Q: A tyrosine sits in a loop at the binding site of our target, the tRNA threonylcarbamoyladenosine biosynthesis protein TsaE from Ahniella. How does this 66-residue minibinder meet it?

Target sequence: MSTALSEELADEAATLALAARLALALKPPLLIALEGNLGAGKTTLARGVIQTLAPGTRVKSPTYTLVESYPVPFGAIHHFDLYRLVDPDELEQIDLAGFADANAVLLIEWPDKGGERTAYPDLRVQLAYDGAGRTAQVHALSQSGQRVLDALSANGPVS

Starting binder: PLSPMARHVRRQMRRYLRLARNARDPRAAARRYLKIAKWAKLRHGEDPDARRILDSYRRKFEEVAR

Co-folded model of the target and the binder:
């Protein structure tokens, strides 16, 4: 049983296909860290997850609002972008506890900015440039994360 | 010895309890951190050490919130 999955993403469509597979593997509650440099595909992946579970939803970037929330069949996805966060204690001011629900999945871009509050996710997704494409590395850091990773691995690419 | 995840959970809960006790409104802060502790238990409760730690701190937050 592997605690990590590595996948080459030739183009944006491949990123969206991974996002769809991840979306179908989600079982709340989860905290998912999305890591990678600017332009590596974090927001595209988050949009793909949200749109798979809530087709037709207009997905807004949370870079300036810090968080955007989306009702989905299992409950809700809360999409955070911490890029502009100056002080990790600002997460306390936005009432992070208000997002901590049994039927919630948190997708967090730039998780290092959140300090201790985002230091131990269930899954960590690392996106990196690889020539004209990207690579994705998905790491399970908890038993809940491992169950999602196993489901993701079982469906494979082109599922 | 505690797993790294359980050690992290303990550090996080200890900090939240201190913050709740020193908050302007300790009852309200404790209720918020109680919610976070419950959510952490849903995510990590299959780790016996993390479960024990979270159950202990849940009770401490409940005491502050009374």
């Amino acid at each position: 049983m592997s605690t990590a999955l590595s996948e080459e993403l030739a183009d944006e469509a491949a990123t969206l296909a991974l996002a769809a597979r991840l979306a179908l593997a989600l079982k709340p509650p989860l905290l998912i860290a999305l890591e990678g440099n600017l332009g590596a595909g974090k927001t595209t992946l988050a949009r793909g997850v949200i749109q798979t579970l809530a087709p037709g939803t207009r997905v807004k970037s949370p870079t300036y609002t810090l968080v955007e929330s989306y009702p989905v069949p299992f409950g809700a996805i809360h999409h955070f972008d911490l890029y502009r966060l100056v002080d990790p204690d600002e997460l306390e001011q936005i009432d992070l506890a208000g997002f901590a629900d049994a039927n919630a999945v948190l997708l967090i871009e730039w998780p290092d900015k959140g300090g201790e509050r985002t230091a131990y996710p269930d899954l960590r997704v690392q996106l990196a440039y690889d020539g004209a494409g990207r690579t994705a590395q998905v790491h399970a850091l908890s038993q809940s994360g491992q169950r999602v990773l196993d489901a993701l691995s079982a469906n494979g690419p082109v599922s | 010895p505690l797993s790294p995840m359980a050690r992290h959970v303990r550090r996080q809960m200890r900090r939240y309890l201190r913050l709740a006790r020193n908050a302007r409104d300790p009852r309200a802060a404790a209720r918020r951190y109680l919610k976070i502790a419950k959510w952490a238990k849903l995510r990590h409760g299959e780790d016996p050490d993390a479960r024990r730690i979270l159950d202990s701190y849940r009770r401490k937050f409940e005491e502050v919130a009374r």

A: That tyrosine is Y120, and M5 and H8 on the binder's first helix rest against it. The second helix lays W39 across target P29, L30, L31, A100, D101 and L106. All structures and binding effects here are computed, and confirming them would take experiments.

Q: What happens with the binder replacements R15K and E46Q together?

A: Predicted affinity decreases. In the parent, the best design so far, first-helix R15 forms a salt bridge with target D89, and loop residue E46 forms one with target R147. Lysine has less reach and glutamine has no charge, so either pairing could suffer, but the variant cannot be placed reliably.

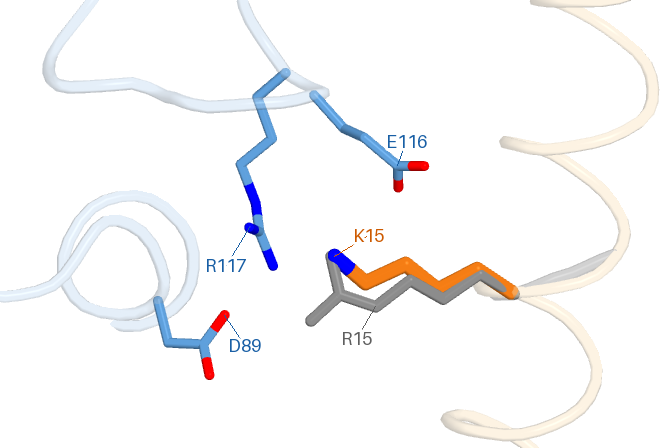
R15K is overlaid on the parent's pose near target D89, E116 and R117, with the old side chain gray, the new one orange and target residues blue. The close-ups each come from a single predicted structure, whose polar contacts are dashed; some don't hold up in repeat predictions, and the text doesn't count them.

Q: And I36R with E46L?

A: The predicted effect is strongly negative. I36, on the second helix, lies against target A97, a small nonpolar partner that seems ill suited to arginine. Leucine at 46 also gives up the charge that pairs with target R147. With no dependable pose, the two effects cannot be separated.

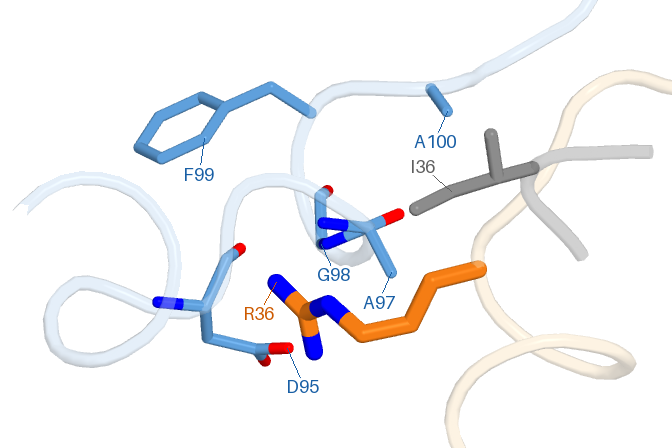
I36R is overlaid on the parent's pose beside target D95, A97 and A100.

Q: What does K35R do?

A: Predicted affinity is essentially unchanged. Both side chains touch target A97 from the second helix, and arginine adds a salt bridge to target D95. Pairing charges costs them some hydration, which may cancel the gain. The parent keeps K35.

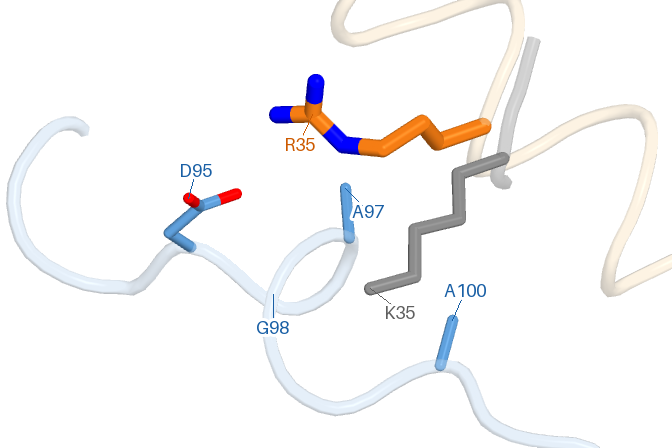
K35R is shown with target D95, A97, G98 and A100.

Q: How about R32K with W39Y?

A: This variant is expected to be a weaker binder, and its placement is uncertain. On the second helix, R32 only grazes the target, whereas W39 covers a largely nonpolar patch and hydrogen-bonds to the backbone of target D101. A smaller tyrosine may fail to do both jobs, though R32K could also contribute.

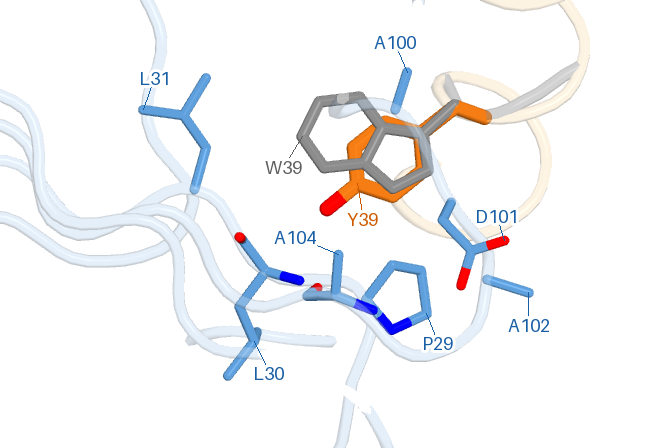
W39Y is superimposed on the parent's pose among target P29, L30, L31 and D101.

Q: What about M5W?

A: It is predicted to diminish binding. M5 rests on target Y120, and although two aromatic rings can stack, no convincing arrangement emerges with tryptophan. It may be too bulky for this spot.

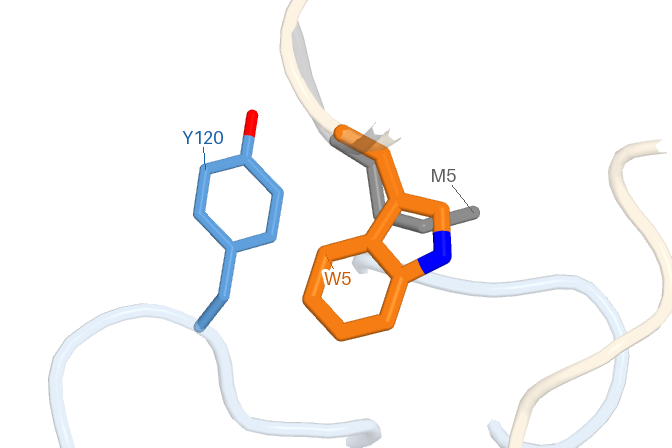
M5W is overlaid on the parent's pose next to target Y120.

Q: How do H8A and R43T fare together?

A: Predicted affinity is lower. H8 leans on target Y120. R43, on the second helix, lies along target P29 and L31, pairs with D122, and hydrogen-bonds through its backbone to S144. The new contacts are uncertain, but both shorter side chains probably fall short of their partners.

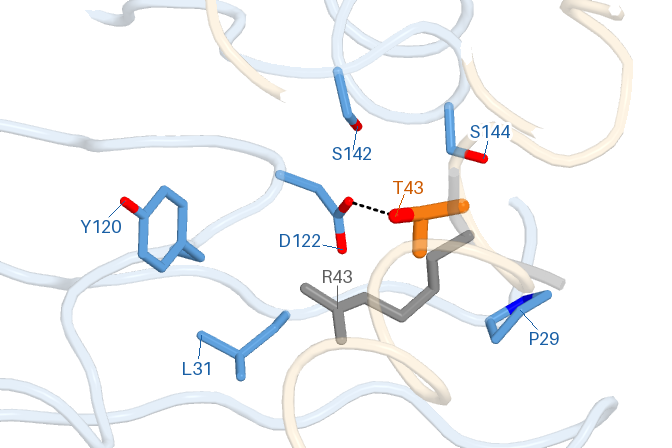
R43T is shown with target P29, L31, D122 and S144.

Q: And E46W alone?

A: The predicted effect is negative, with no trustworthy pose. E46 sits against target Q143 while pairing with R147, and tryptophan cannot supply that charge. Each variant so far that removes this glutamate loses ground, suggesting that the acid is useful.

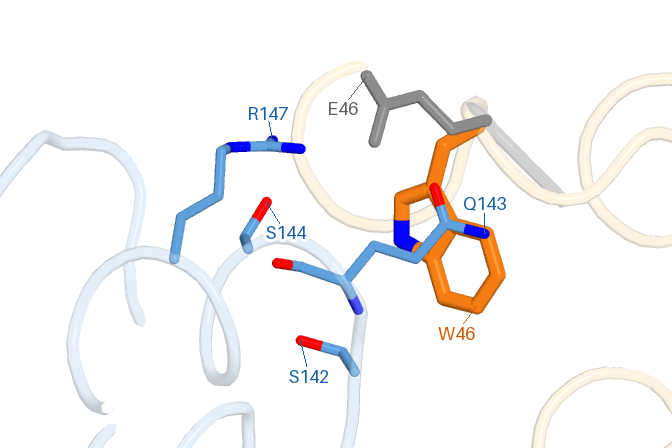
E46W is superimposed on the parent's pose near target Q143 and R147.

Q: What comes of Q12L?

A: Predicted affinity increases greatly. Q12, on the first helix, hardly meets target E116 and R117, while leucine settles against both. Charged side chains have nonpolar stems, which plausibly suit leucine, and leucine also favors a helix. Elsewhere, binder R43 gains packing against target D122. This variant becomes the parent.

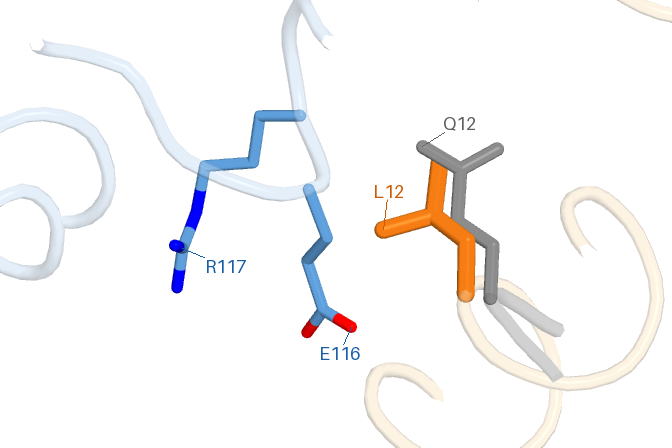
Q12L is shown beside target E116 and R117.

Q: What does L42R do to that parent?

A: It is predicted to diminish binding sharply. L42, on the second helix, contacts target P29 and A102. The arginine variant has no reliable placement, perhaps because those nonpolar residues offer nothing to offset a charge.

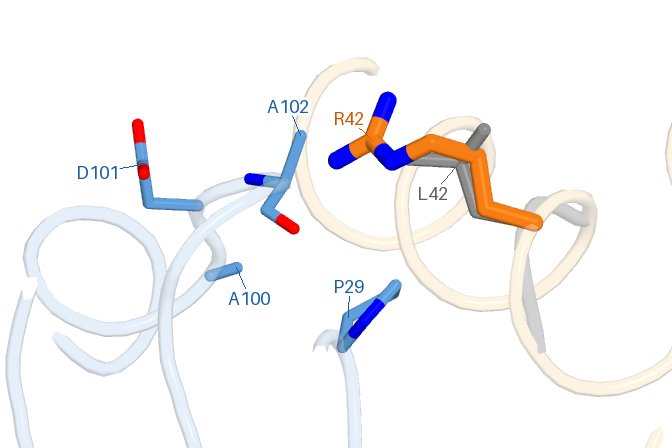
L42R is overlaid on the parent's pose near target P29 and A102.

Q: And H44L?

A: Predicted affinity is far lower, and the binding geometry becomes uncertain. H44, late in the second helix, only brushes target Y120, D122 and S142. Such light contacts do not explain so large a loss.

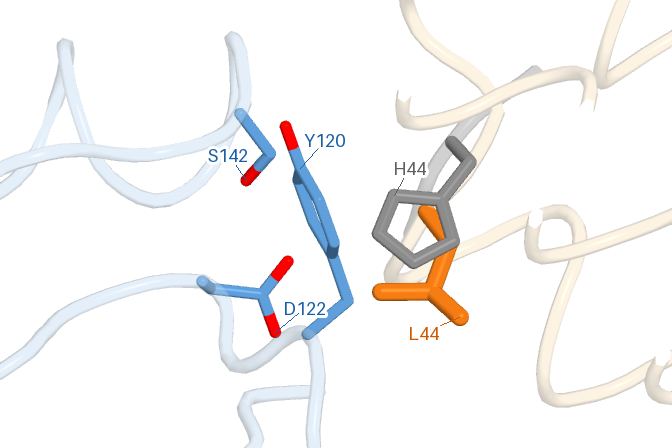
H44L is superimposed on the parent's pose by target Y120, D122 and S142.

Q: What if H44L comes with M5A?

A: The pair is predicted to boost binding. A5 keeps the contact with target Y120, and L44 now presses on that ring too. The gain comes even though binder H8 loses a hydrogen bond to the backbone of target E116, and binder R15 loses a salt bridge it makes to E116 in the parent.

Only M5A distinguishes this variant from the preceding one, so alanine makes the difference when L44 is present. Perhaps it leaves room for both helices to close around the tyrosine, though its effect without L44 is unknown. Both replacements carry forward.

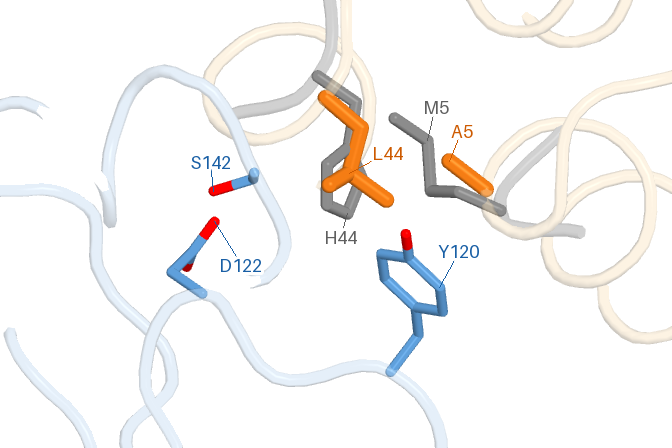
H44L and M5A are shown with target Y120, D122 and S142.

Q: How does A5M with L19R compare?

A: It is expected to be a much weaker binder, with no clear pose. Restoring methionine beside target Y120 recreates the unfavorable M5 and L44 combination, which fits the crowding idea. However, first-helix L19 skims target R117, so an arginine there might add repulsion.

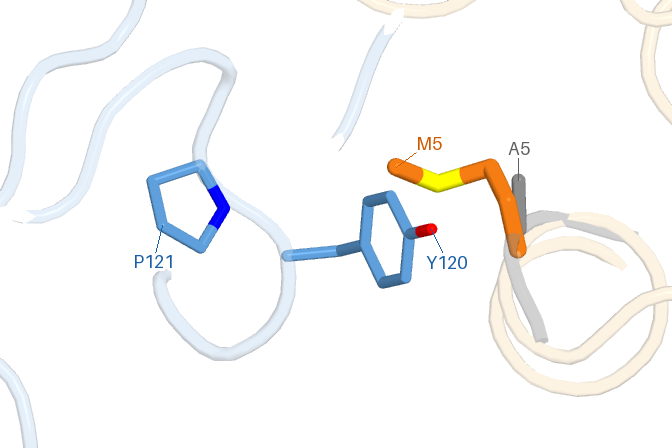
A5M is overlaid on the parent's pose near target Y120 and P121.

Q: What is the effect of P4E?

A: Predicted affinity decreases steeply. P4, near the start of the first helix, also rests on target Y120. Proline rings often sit well against aromatic faces, and a flexible, charged glutamate is probably a poor substitute, although its position is unresolved.

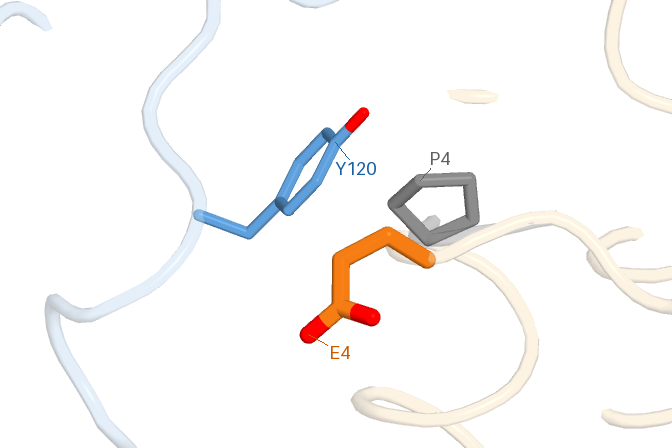
P4E is superimposed on the parent's pose beside target Y120.

Q: And L12I?

A: The predicted effect is strongly negative. Where leucine lies against target E116 and R117, isoleucine holds no consistent contact. The binder shifts, and its R11 loses a salt bridge to target E116. Isoleucine is just as large but branches closer to the backbone, so shape appears to matter here.

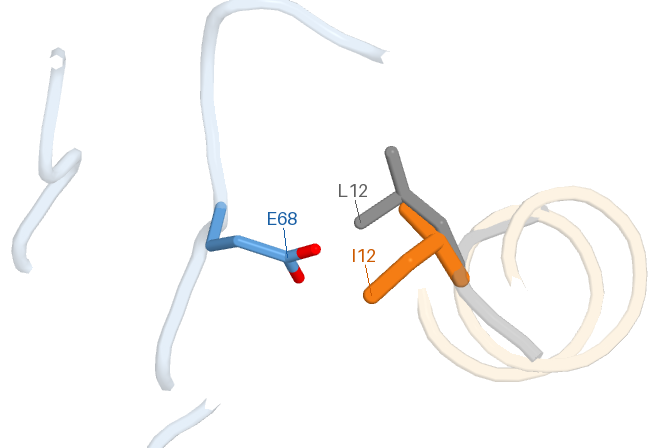
L12I is shown near target E68, with the old binder laid onto the new pose.

Q: What about L12K with Y33N?

A: Predicted affinity is much lower, and the new contacts cannot be assigned. Lysine replaces the leucine beside target E116 and R117 with a charge that R117 could repel. Second-helix Y33 only grazes target E92 in this parent, but asparagine is a poor helix former and may share the blame.

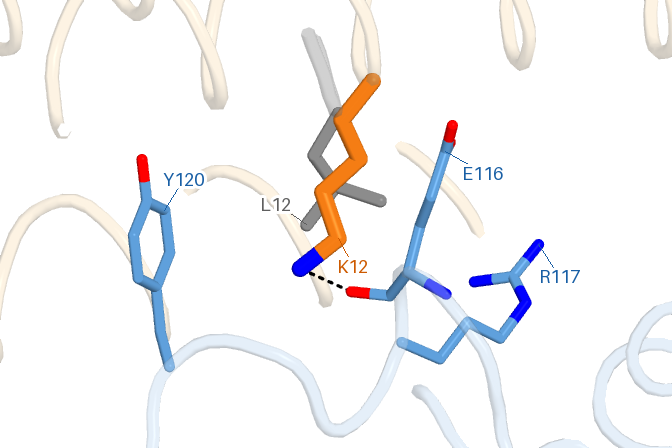
L12K is shown with target E116, R117 and Y120.

Q: How do A5W and R32Y do together?

A: They are predicted to diminish binding severely, leaving the pose in doubt. In the parent, A5 touches target Y120 and R32 touches target A97. Tryptophan again may crowd the target's tyrosine, though a rigid ring at 32 could fit badly too.

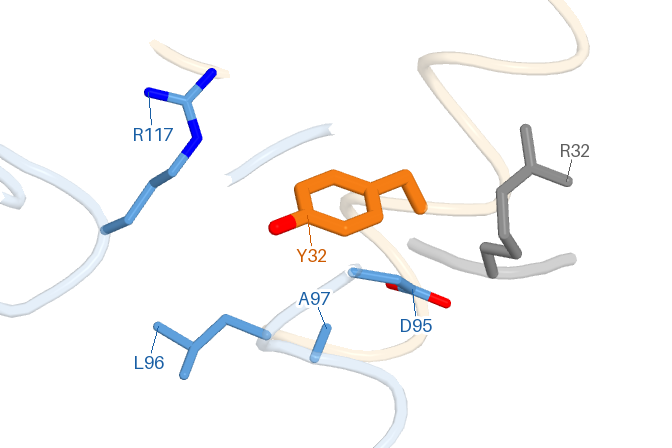
R32Y is shown near target D95, L96, A97 and R117.

Q: What happens with K38R?

A: The predicted effect is positive, and this variant becomes the parent. Neither lysine nor arginine at this second-helix position keeps a stable contact with the target, so the interface offers no explanation. An effect on the binder's own helix is possible.

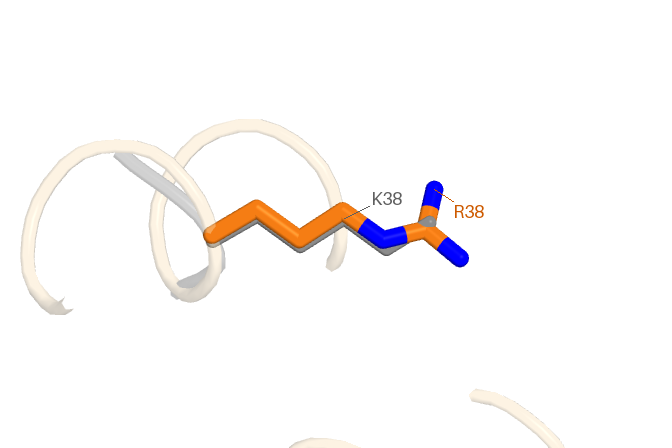
K38R is shown with no target residue close enough to draw.

Q: And I36L?

A: Predicted affinity stays about level. Leucine keeps the contact with target A97 and also reaches L96, while binder H8 gains packing and a hydrogen bond with target E116. The added contacts bring no clear benefit, so I36 remains.

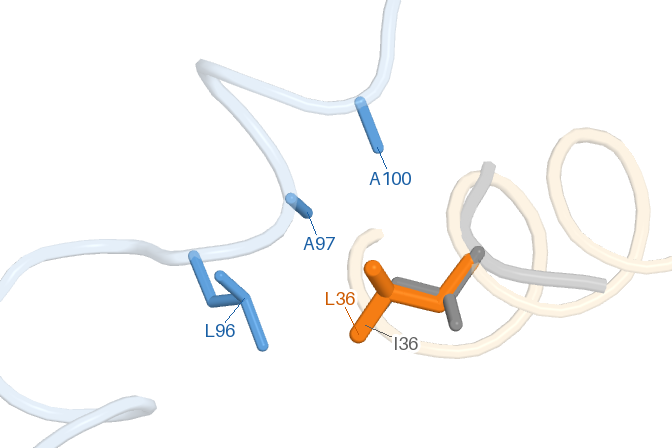
I36L is shown beside target L96, A97 and A100.

Q: Which design comes out best overall?

A: The one carrying M5A, Q12L, K38R and H44L. Its predicted affinity is far higher than that of the starting design, and its interface is modelled with confidence.

Final binder: PLSPAARHVRRLMRRYLRLARNARDPRAAARRYLKIARWAKLRLGEDPDARRILDSYRRKFEEVAR

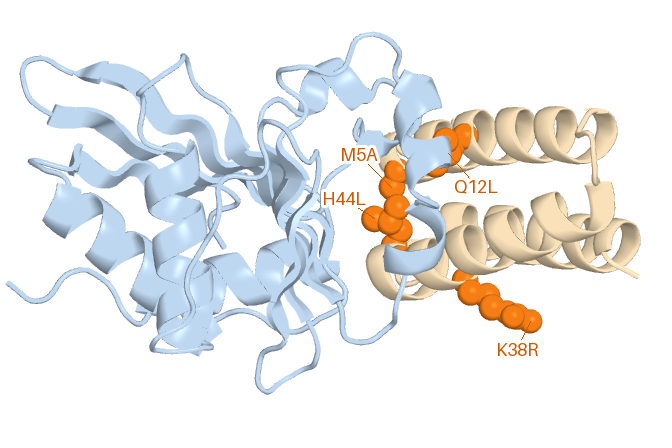
The whole final complex shows the target in pale blue and the binder in pale orange, with side chains that differ from the start as orange spheres.

Q: What does this target want from a binder?

A: Around target Y120, the predictions favor compact nonpolar packing from binder P4, A5 and L44, with H8 alongside. Leucine at 44 is favored only in company with the small residue at 5. Against target E116 and R117, they favor leucine at 12, in a region where binder R11 pairs with E116 and binder Y16 hydrogen-bonds to target E92 and R117.

Around target P29, the favored design keeps the large aromatic W39 and the nonpolar L42. It also matches charges, setting R43 against target D122 and E46 against target R147, although the evidence for W39 and R43 comes from contacts and paired replacements. Near target A97 there is some latitude, with lysine or arginine at 35 and isoleucine or leucine at 36 faring alike. Arginine is preferred at 38 for reasons that remain unclear.

The predictions argue against bulk at binder position 5, glutamate at 4, isoleucine at 12, arginine at 42 and loss of the acid at 46.